# Side-chain swaps in a minibinder against a NadR-type adenylyltransferase

The target is a NadR-type nicotinamide-nucleotide adenylyltransferase from Thermoflexibacteraceae, possibly a single domain of it.

Target sequence: MNEIVKKVVIFGPESTGKTTLAKQLAIYFHTLWCPEFTRAYLTMKNHLEGRYAKHIVSTYADIEPMAIGQIALEDSLEGQAQNLIFYDTNLLTNLIYSNYYFQKHPAWLPRAVVNRKYDLYLLLDVDVVWEADPLRDRPYARSEMHALFKNALIHHQQNFIEIRGLGEDRLQNAVRAVRDFFKLKETQ

Starting binder sequence: MSKDKDKDKDKKKELEELEEELEELELEFVMAFMEAFKDIYDDDDDDPYKFKKKKRAAFKKIAKGYEKKAPKLLKKYLDILIELDKDKK

Predicted structure:
């Protein structure tokens, strides 16, 4: 048995279909995916504060608990997979959003990002968002967010592959990227 | 109605029940996390070692409950999804 688990992050701006692809890859490779802690955290916070579910309300004070919760969630699942595990984002996203929205971050967060190791990032293309996005306002704003995520991967010297395409083509491109990167045998 | 359609309907209903159970577990984890975070002294000390040790130790206790339950539910959820995907072939 190969005892080293390969860690693949599904990465990109909000509304790029990361969760869907993470589930599809987990099905294809017969393994687990790690859900995004931030969504559950904000859902609960909004519920407890009586806010409208449509609008995510986060402040700088939320960055630290979201990051720590993400670490706890990832740690709870990593030992449960055998060959591969897929992550619906990770701490690097928390760092990117902290800097983008608040122009600061918790002092410990950059080192925590560096200390958590992942083998491959699949960076999703913003140009292929299918879902009805009622808040889609500007193509340039979405390209700006994509560049932020890509530049963060380059700055942190991460291995990544950009995934293009829609629906089944996107899944097949992602499967091929994972297989080629890890030199896995093809499935018939 | 065929027996294969009845099996798929039962599997889809089981998925819905597992999704609810997973959501409840995530909300329980988040609620416990929020209570523990509220009770921990808010330390503005920028020392990464002190911060990590205090807050990580507290959250490690909370994560232990999640560590016992969440992987089992996620594996069961994926097993059913895999079964449904095979039935599409």
């Amino acid at each position: 048995m190969n005892e080293i688990v390969k860690k693949v992050v599904i990465f990109g701006p909000e509304s790029t279909g990361k969760t869907t692809l993470a589930k599809q890859l987990a099905i294809y490779f017969h393994t687990l995916w790690c859900p995004e802690f931030t969504r559950a955290y904000l859902t609960m916070k909004n519920h407890l504060e009586g806010r409208y579910a449509k609008h995510i309300v986060s402040t700088y004070a939320d960055i630290e608990p979201m990051a720590i919760g993400q670490i706890a969630l990832e740690d709870s699942l990593e030992g449960q997979a055998q060959n591969l595990i897929f992550y619906d984002t990770n701490l690097l996203t928390n760092l990117i959003y902290s800097n983008y929205y608040f122009q600061k971050h918790p002092a410990w967060l950059p080192r925590a990002v560096v200390n958590r190791k992942y083998d491959l990032y699949l960076l999703l293309d913003v140009d292929v968002v299918w879902e009805a996005d009622p808040l889609r306002d500007r193509p340039y704003a979405r390209s700006e967010m994509h560049a932020l995520f890509k530049n963060a991967l380059i700055h942190h010297q991460q291995n990544f592959i950009e995934i293009r395409g829609l629906g089944e083509d996107r899944l097949q491109n992602a499967v091929r990227a994972v297989r080629d990167f890890f030199k896995l045998k093809e499935t018939q | 109605m065929s027996k294969d359609k009845d099996k798929d309907k039962d599997k889809k209903k089981e998925l819905e029940e597992l999704e609810e159970e997973l959501e409840e577990l995530e909300l329980e984890f988040v609620m416990a996390f929020m209570e523990a975070f509220k009770d921990i002294y808010d330390d503005d000390d920028d020392d990464p070692y002190k911060f990590k040790k205090k807050k990580r130790a507290a959250f490690k206790k909370i994560a232990k409950g999640y560590e016992k339950k969440a992987p089992k539910l996620l594996k069961k959820y994926l097993d059913i999804l895999i079964e449904l995907d095979k039935d599409k072939k």

All structures and effects on binding described here come from computation, and none has been measured in an experiment.

Trial 1. The swaps F29→W, M31→F and Y77→F are predicted to weaken binding. In the starting binder, F29 and M31 of the first helix rest on target F37 and M44, respectively, while Y77 only grazes target K23. The larger rings at 29 and 31 may fit poorly, but the variant cannot be placed reliably, so the cause is uncertain. The starting design is retained.

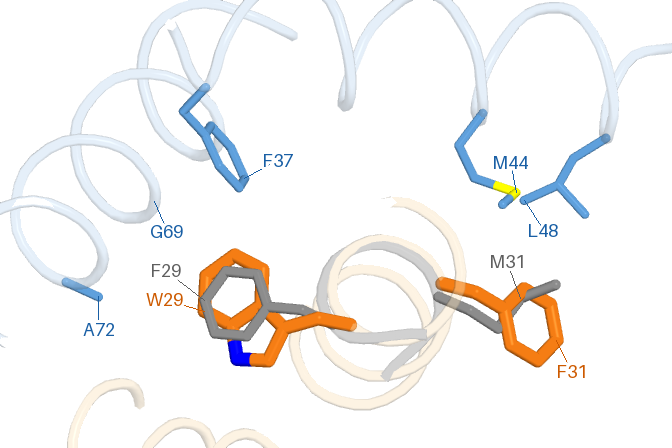
F29→W and M31→F near target F37, M44 and L48, with old side chains in gray, new ones in orange and target residues in blue. Only one of the repeated predictions is pictured each time, with dashes for its possible hydrogen bonds; some don't hold up in repeat predictions, and the text doesn't count them.

Trial 2. With F37→W and F51→A, predicted affinity is essentially unchanged. Binder F37 originally lies against target P65, and F51 against target E64, I68 and W108. Enlarging one ring could offset removing the other, although the modelled pose is too uncertain to show this. Neither swap is kept.

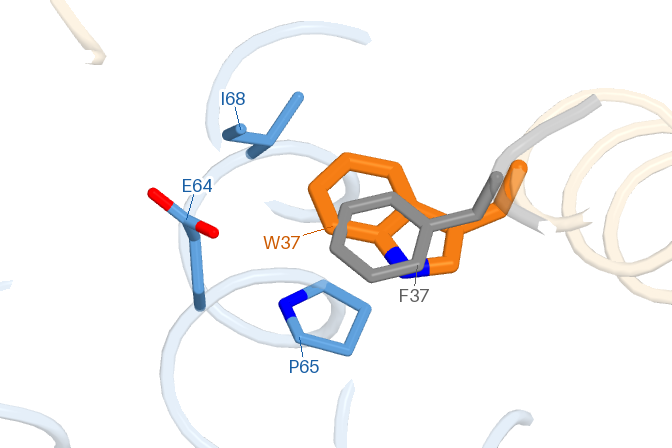
Binder F37→W beside target E64, P65 and I68.

Trial 3. F37→W paired with K52→M comes out ahead in the prediction. The tryptophan extends the contact from target P65 to E64 and I68. At binder position 52, a lysine that scarcely reaches target N115 gives way to a methionine lying on target W108. Broader nonpolar contact is a plausible source of the gain, though neither swap is tested alone. This becomes the best design so far.

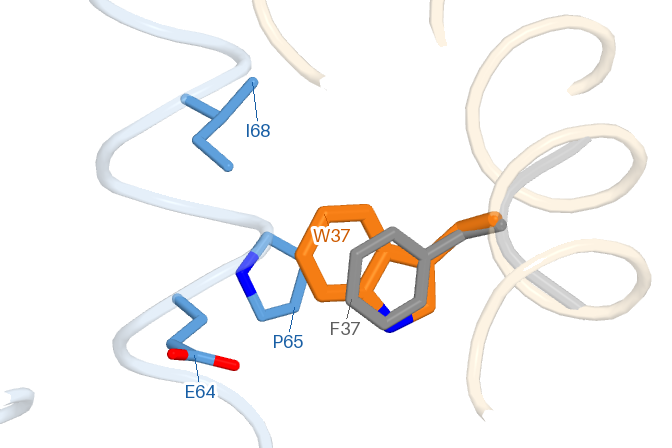
Binder F37→W with target E64, P65 and I68.

Trial 4. M34→L, L74→A and L78→T give a large predicted loss and are discarded. Binder M34 sits among target Y41, M44, K45 and L48. In the second helix, L74 meets target W33 and L77, and L78 meets target A26, I27, L32 and W33. Smaller or more polar replacements for these leucines probably leave a hydrophobic surface poorly covered, but no dependable pose is available to check this.

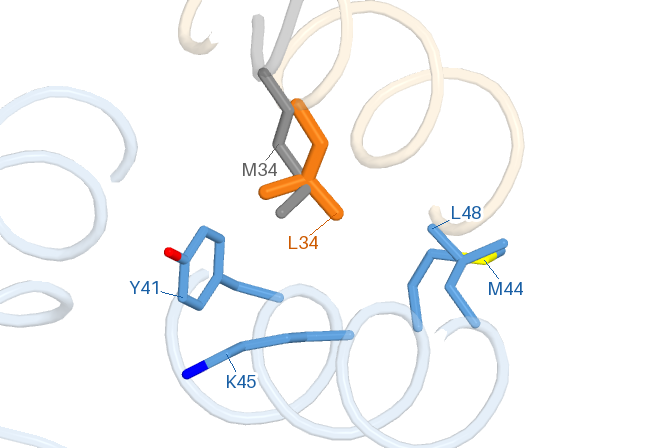
Binder M34→L among target Y41, M44, K45 and L48.

Trial 5. Predicted affinity increases with D39→K, Y49→F and L78→I, and all are carried forward. Binder F49 gives up the tyrosine's hydrogen bond to target N115, stays against R111 and adds contact with W108. I78 keeps target A26, I27 and W33 but leaves L32. Binder position 39 makes no lasting contact in either form. Ring packing at 49 may contribute, though the individual effects cannot be separated.

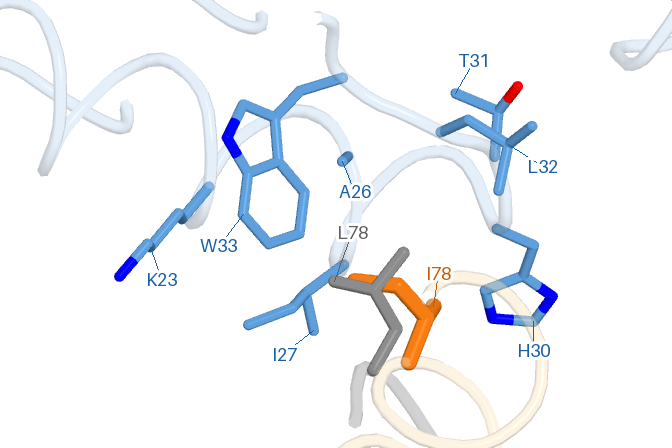
Binder L78→I near target A26, I27, L32 and W33.

Trial 6. A variant carrying P48→S, K64→D and A70→R is expected to be a stronger binder. Binder positions 64 and 70 previously had no persistent contacts. D64 now hydrogen-bonds to target S76 through both side chain and backbone, while R70 lies on target P35 and bonds to the backbone of W33. These additions in the second helix plausibly outweigh the contact with target A107 lost at position 48. The variant becomes the best design so far.

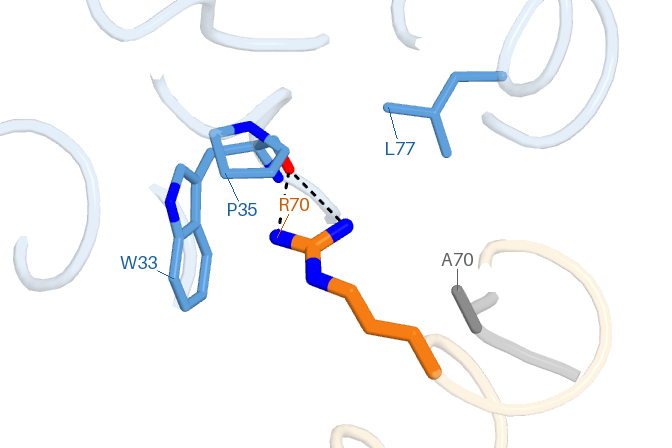
Binder A70→R beside target W33, P35 and L77.

Trial 7. R56→E, R70→Y and L74→Y are predicted to weaken binding greatly. Binder R56 had packed on target I71 and formed a salt bridge with D75, despite lying near the positive R116. Glutamate keeps neither contact and may be repelled by D75. Y70 leaves target W33 and P35 for L73 and L77, while Y74 hydrogen-bonds to W33 and adds P35. The new aromatic contacts do not appear to compensate, and the swaps are dropped.

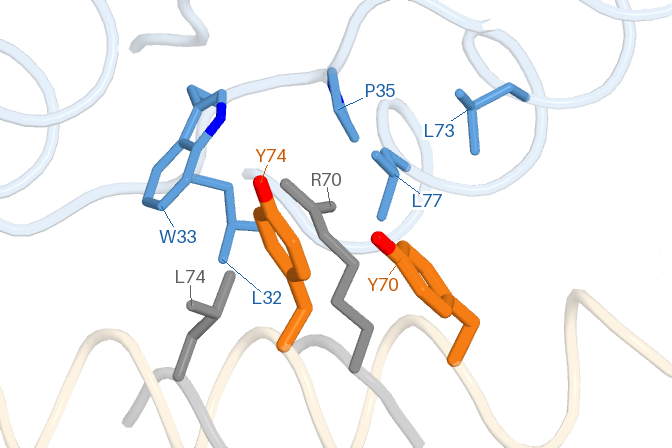
Binder L74→Y and R70→Y near target W33, P35, L73 and L77.

Trial 8. The combination D64→E, E67→L and P71→L falls behind in the prediction and is not kept. Binder E64 retains the backbone hydrogen bond to target S76 but loses the side-chain one, suggesting that the shorter aspartate fits better. L67 still touches target L73, S76 and L77 but no longer bonds to Q80. Binder position 71 contacts target L32 either way. The lost hydrogen bonds may explain the decline.

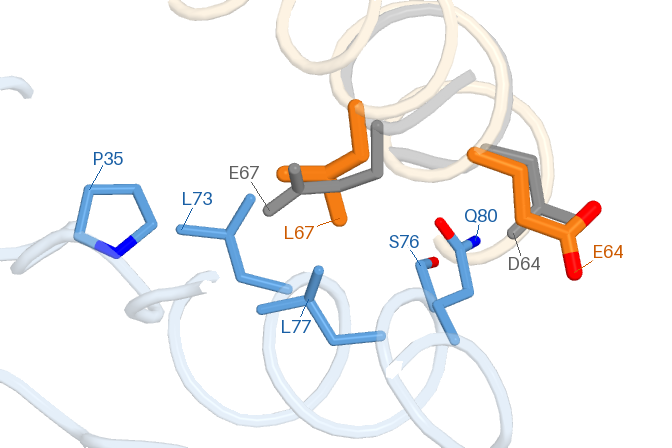
Binder E67→L and D64→E beside target L73, S76, L77 and Q80.

Trial 9. Predicted affinity decreases sharply with F33→Y and D64→Y. Binder F33 sits among target F37, Y41, P65 and G69. Tyrosine adds hydrogen bonds to the backbone of P65 and G69 but loses Y41, perhaps because accommodating the hydroxyl displaces the ring. Binder Y64 loses the hold on target S76 altogether. Either swap could be responsible, and neither is adopted.

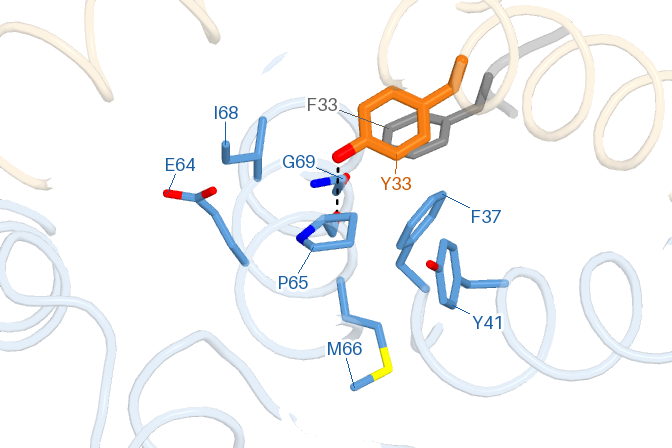
Binder F33→Y among target F37, Y41, P65 and G69.

Trial 10. V30→A and R56→V yield a predicted gain and enter the best design so far. Binder A30 keeps target A40 and M44, while nearby binder E26 gains target P35 and binder L27 gains A40 and T43. The smaller side chain may let the first helix settle closer. V56 gives up the salt bridge with target D75, avoids the like charge of R116 and packs on I68 as well as I71. Alongside trial 7, this suggests that packing at 56 matters more than the salt bridge.

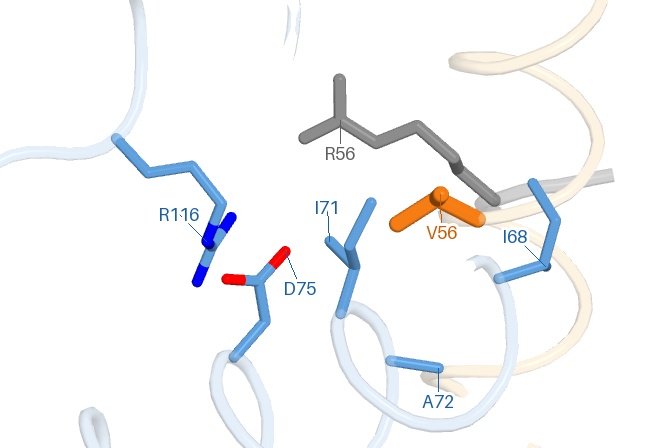
Binder R56→V near target I68, I71, D75 and R116.

Trial 11. Swapping M34→I and F49→D leaves predicted affinity about level. Isoleucine reaches the same target residues as methionine: Y41, M44, K45 and L48. Binder D49 gives up target W108 and A112 but forms a salt bridge with R111, which may balance the lost ring packing. Binder D47, in the loop between the helices, also loses contacts with target P106, A107 and W108. The swaps are not retained.

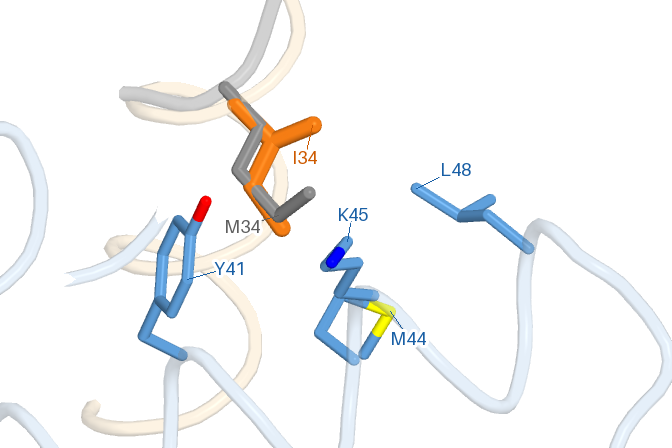
Binder M34→I among target Y41, M44, K45 and L48.

Trial 12. With F29→W, A63→L and L74→A, the design is expected to be a much weaker binder. Binder W29 adds target A40 to F37 and L73, and L63 packs on target A72 and L73, which alanine only brushed. A74, however, loses target W33 and hardly reaches L32. Uncovering these hydrophobic strand residues is a likely cost, consistent with trial 4, although W29 also featured in an earlier predicted loss. The variant is set aside.

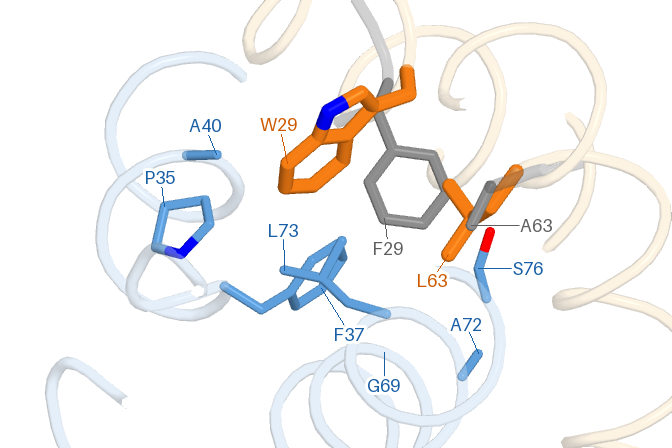
Binder F29→W and A63→L near target F37, A40, A72 and L73.

Trial 13. E26→W, F33→E and K60→L put the variant far behind in the prediction, and it is discarded. Binder E26 had rested on target P35, and K60 on target D75 and S76. Glutamate at 33 would place a charge in the largely nonpolar site formed by target F37, Y41, P65, I68 and G69. That is a reasonable suspect, but the variant has no trustworthy pose and the other swaps may contribute.

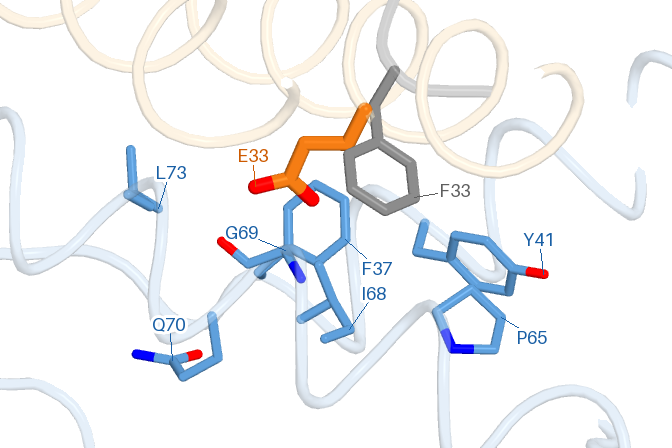
Binder F33→E, with the variant laid onto the earlier design's pose, near target F37, Y41, P65, I68 and G69.

Trial 14. A63→S together with E67→G decreases predicted affinity. Binder S63 gains packing on target A72 and hydrogen bonds to S76. G67 loses the glutamate's packing on target L73 and L77 and the backbone bond to Q80. Since glycine also tends to destabilize helices, the cost at 67 probably exceeds any benefit at 63. The best design so far is unchanged.

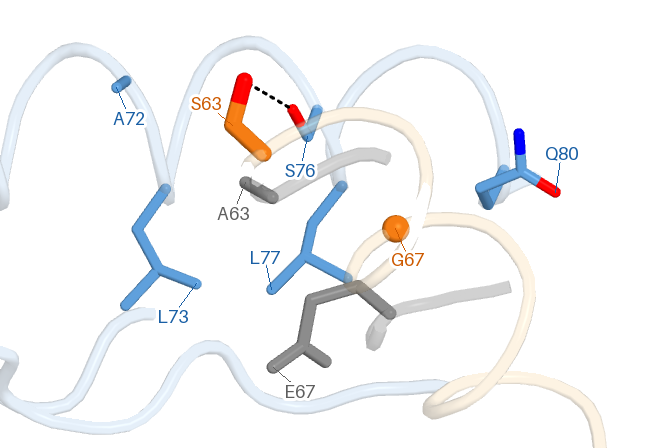
Binder E67→G and A63→S beside target A72, L73, S76, L77 and Q80.

Trial 15. L22→V and F59→Y make little difference to predicted binding. Binder V22 packs on target W33, which the leucine only skimmed. Y59 lies against target I68 as phenylalanine did, and its hydroxyl finds no target partner. Binder D47 again loses contacts with target P106, A107 and W108, with no evident net penalty. Neither swap is carried forward.

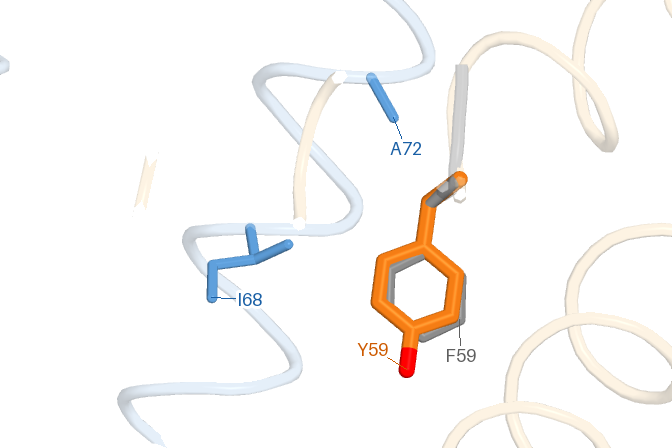
Binder F59→Y beside target I68 and A72.

Trial 16. S48→T and K55→Q give neither a clear predicted gain nor a loss, and are not kept. Binder loop position 48 stays at the fringe of target W108. Q55 preserves packing on target I68 but gives up the salt bridge with E64. Binder D47 also moves away from the like charge of target E64, so the electrostatic changes may offset each other.

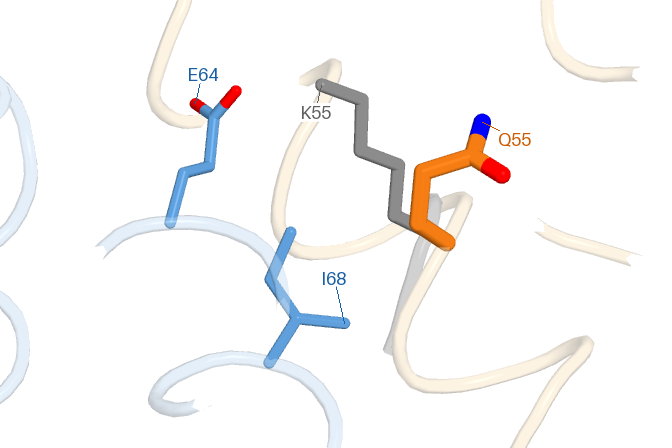
Binder K55→Q beside target E64 and I68.

The best design overall is that of trial 10, which is predicted to bind much more strongly than the starting design and has a confidently modelled interface. It carries V30→A, F37→W, D39→K, P48→S, Y49→F, K52→M, R56→V, K64→D, A70→R and L78→I.

Final binder sequence: MSKDKDKDKDKKKELEELEEELEELELEFAMAFMEAWKKIYDDDDDDSFKFMKKKVAAFKKIADGYEKKRPKLLKKYIDILIELDKDKK

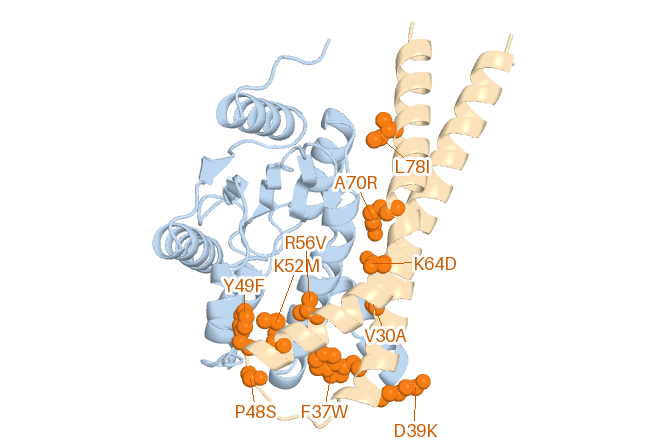
The whole final complex, with the target in pale blue, the binder in pale orange and side chains that differ from the start as orange spheres.

The predictions favor broad nonpolar coverage of this target by both binder helices, with the caveat that every swap is tested in combination. In the first helix, they favor phenylalanines at 29 and 33 against target F37, a small residue at 30 against A40 and M44, methionine or isoleucine at 34 against Y41 and L48, and tryptophan at 37 over P65 and I68. In the second, binder M52 and V56 cover target W108, I68 and I71, while L74 and I78 cover L32, W33, I27 and H30. Between these patches, the preferred residues are aspartate at 64 to hydrogen-bond with target S76, glutamate at 67 along L73, L77 and Q80, and arginine at 70 against P35.

Binder positions 22, 48, 49, 55 and 59 appear tolerant of the swaps tried. The predictions argue against tryptophan at 29, a hydroxyl or charge at 33, an acid at 56 near target D75, longer or bulkier replacements for D64, leucine or glycine at 67, and either shrinking or enlarging L74.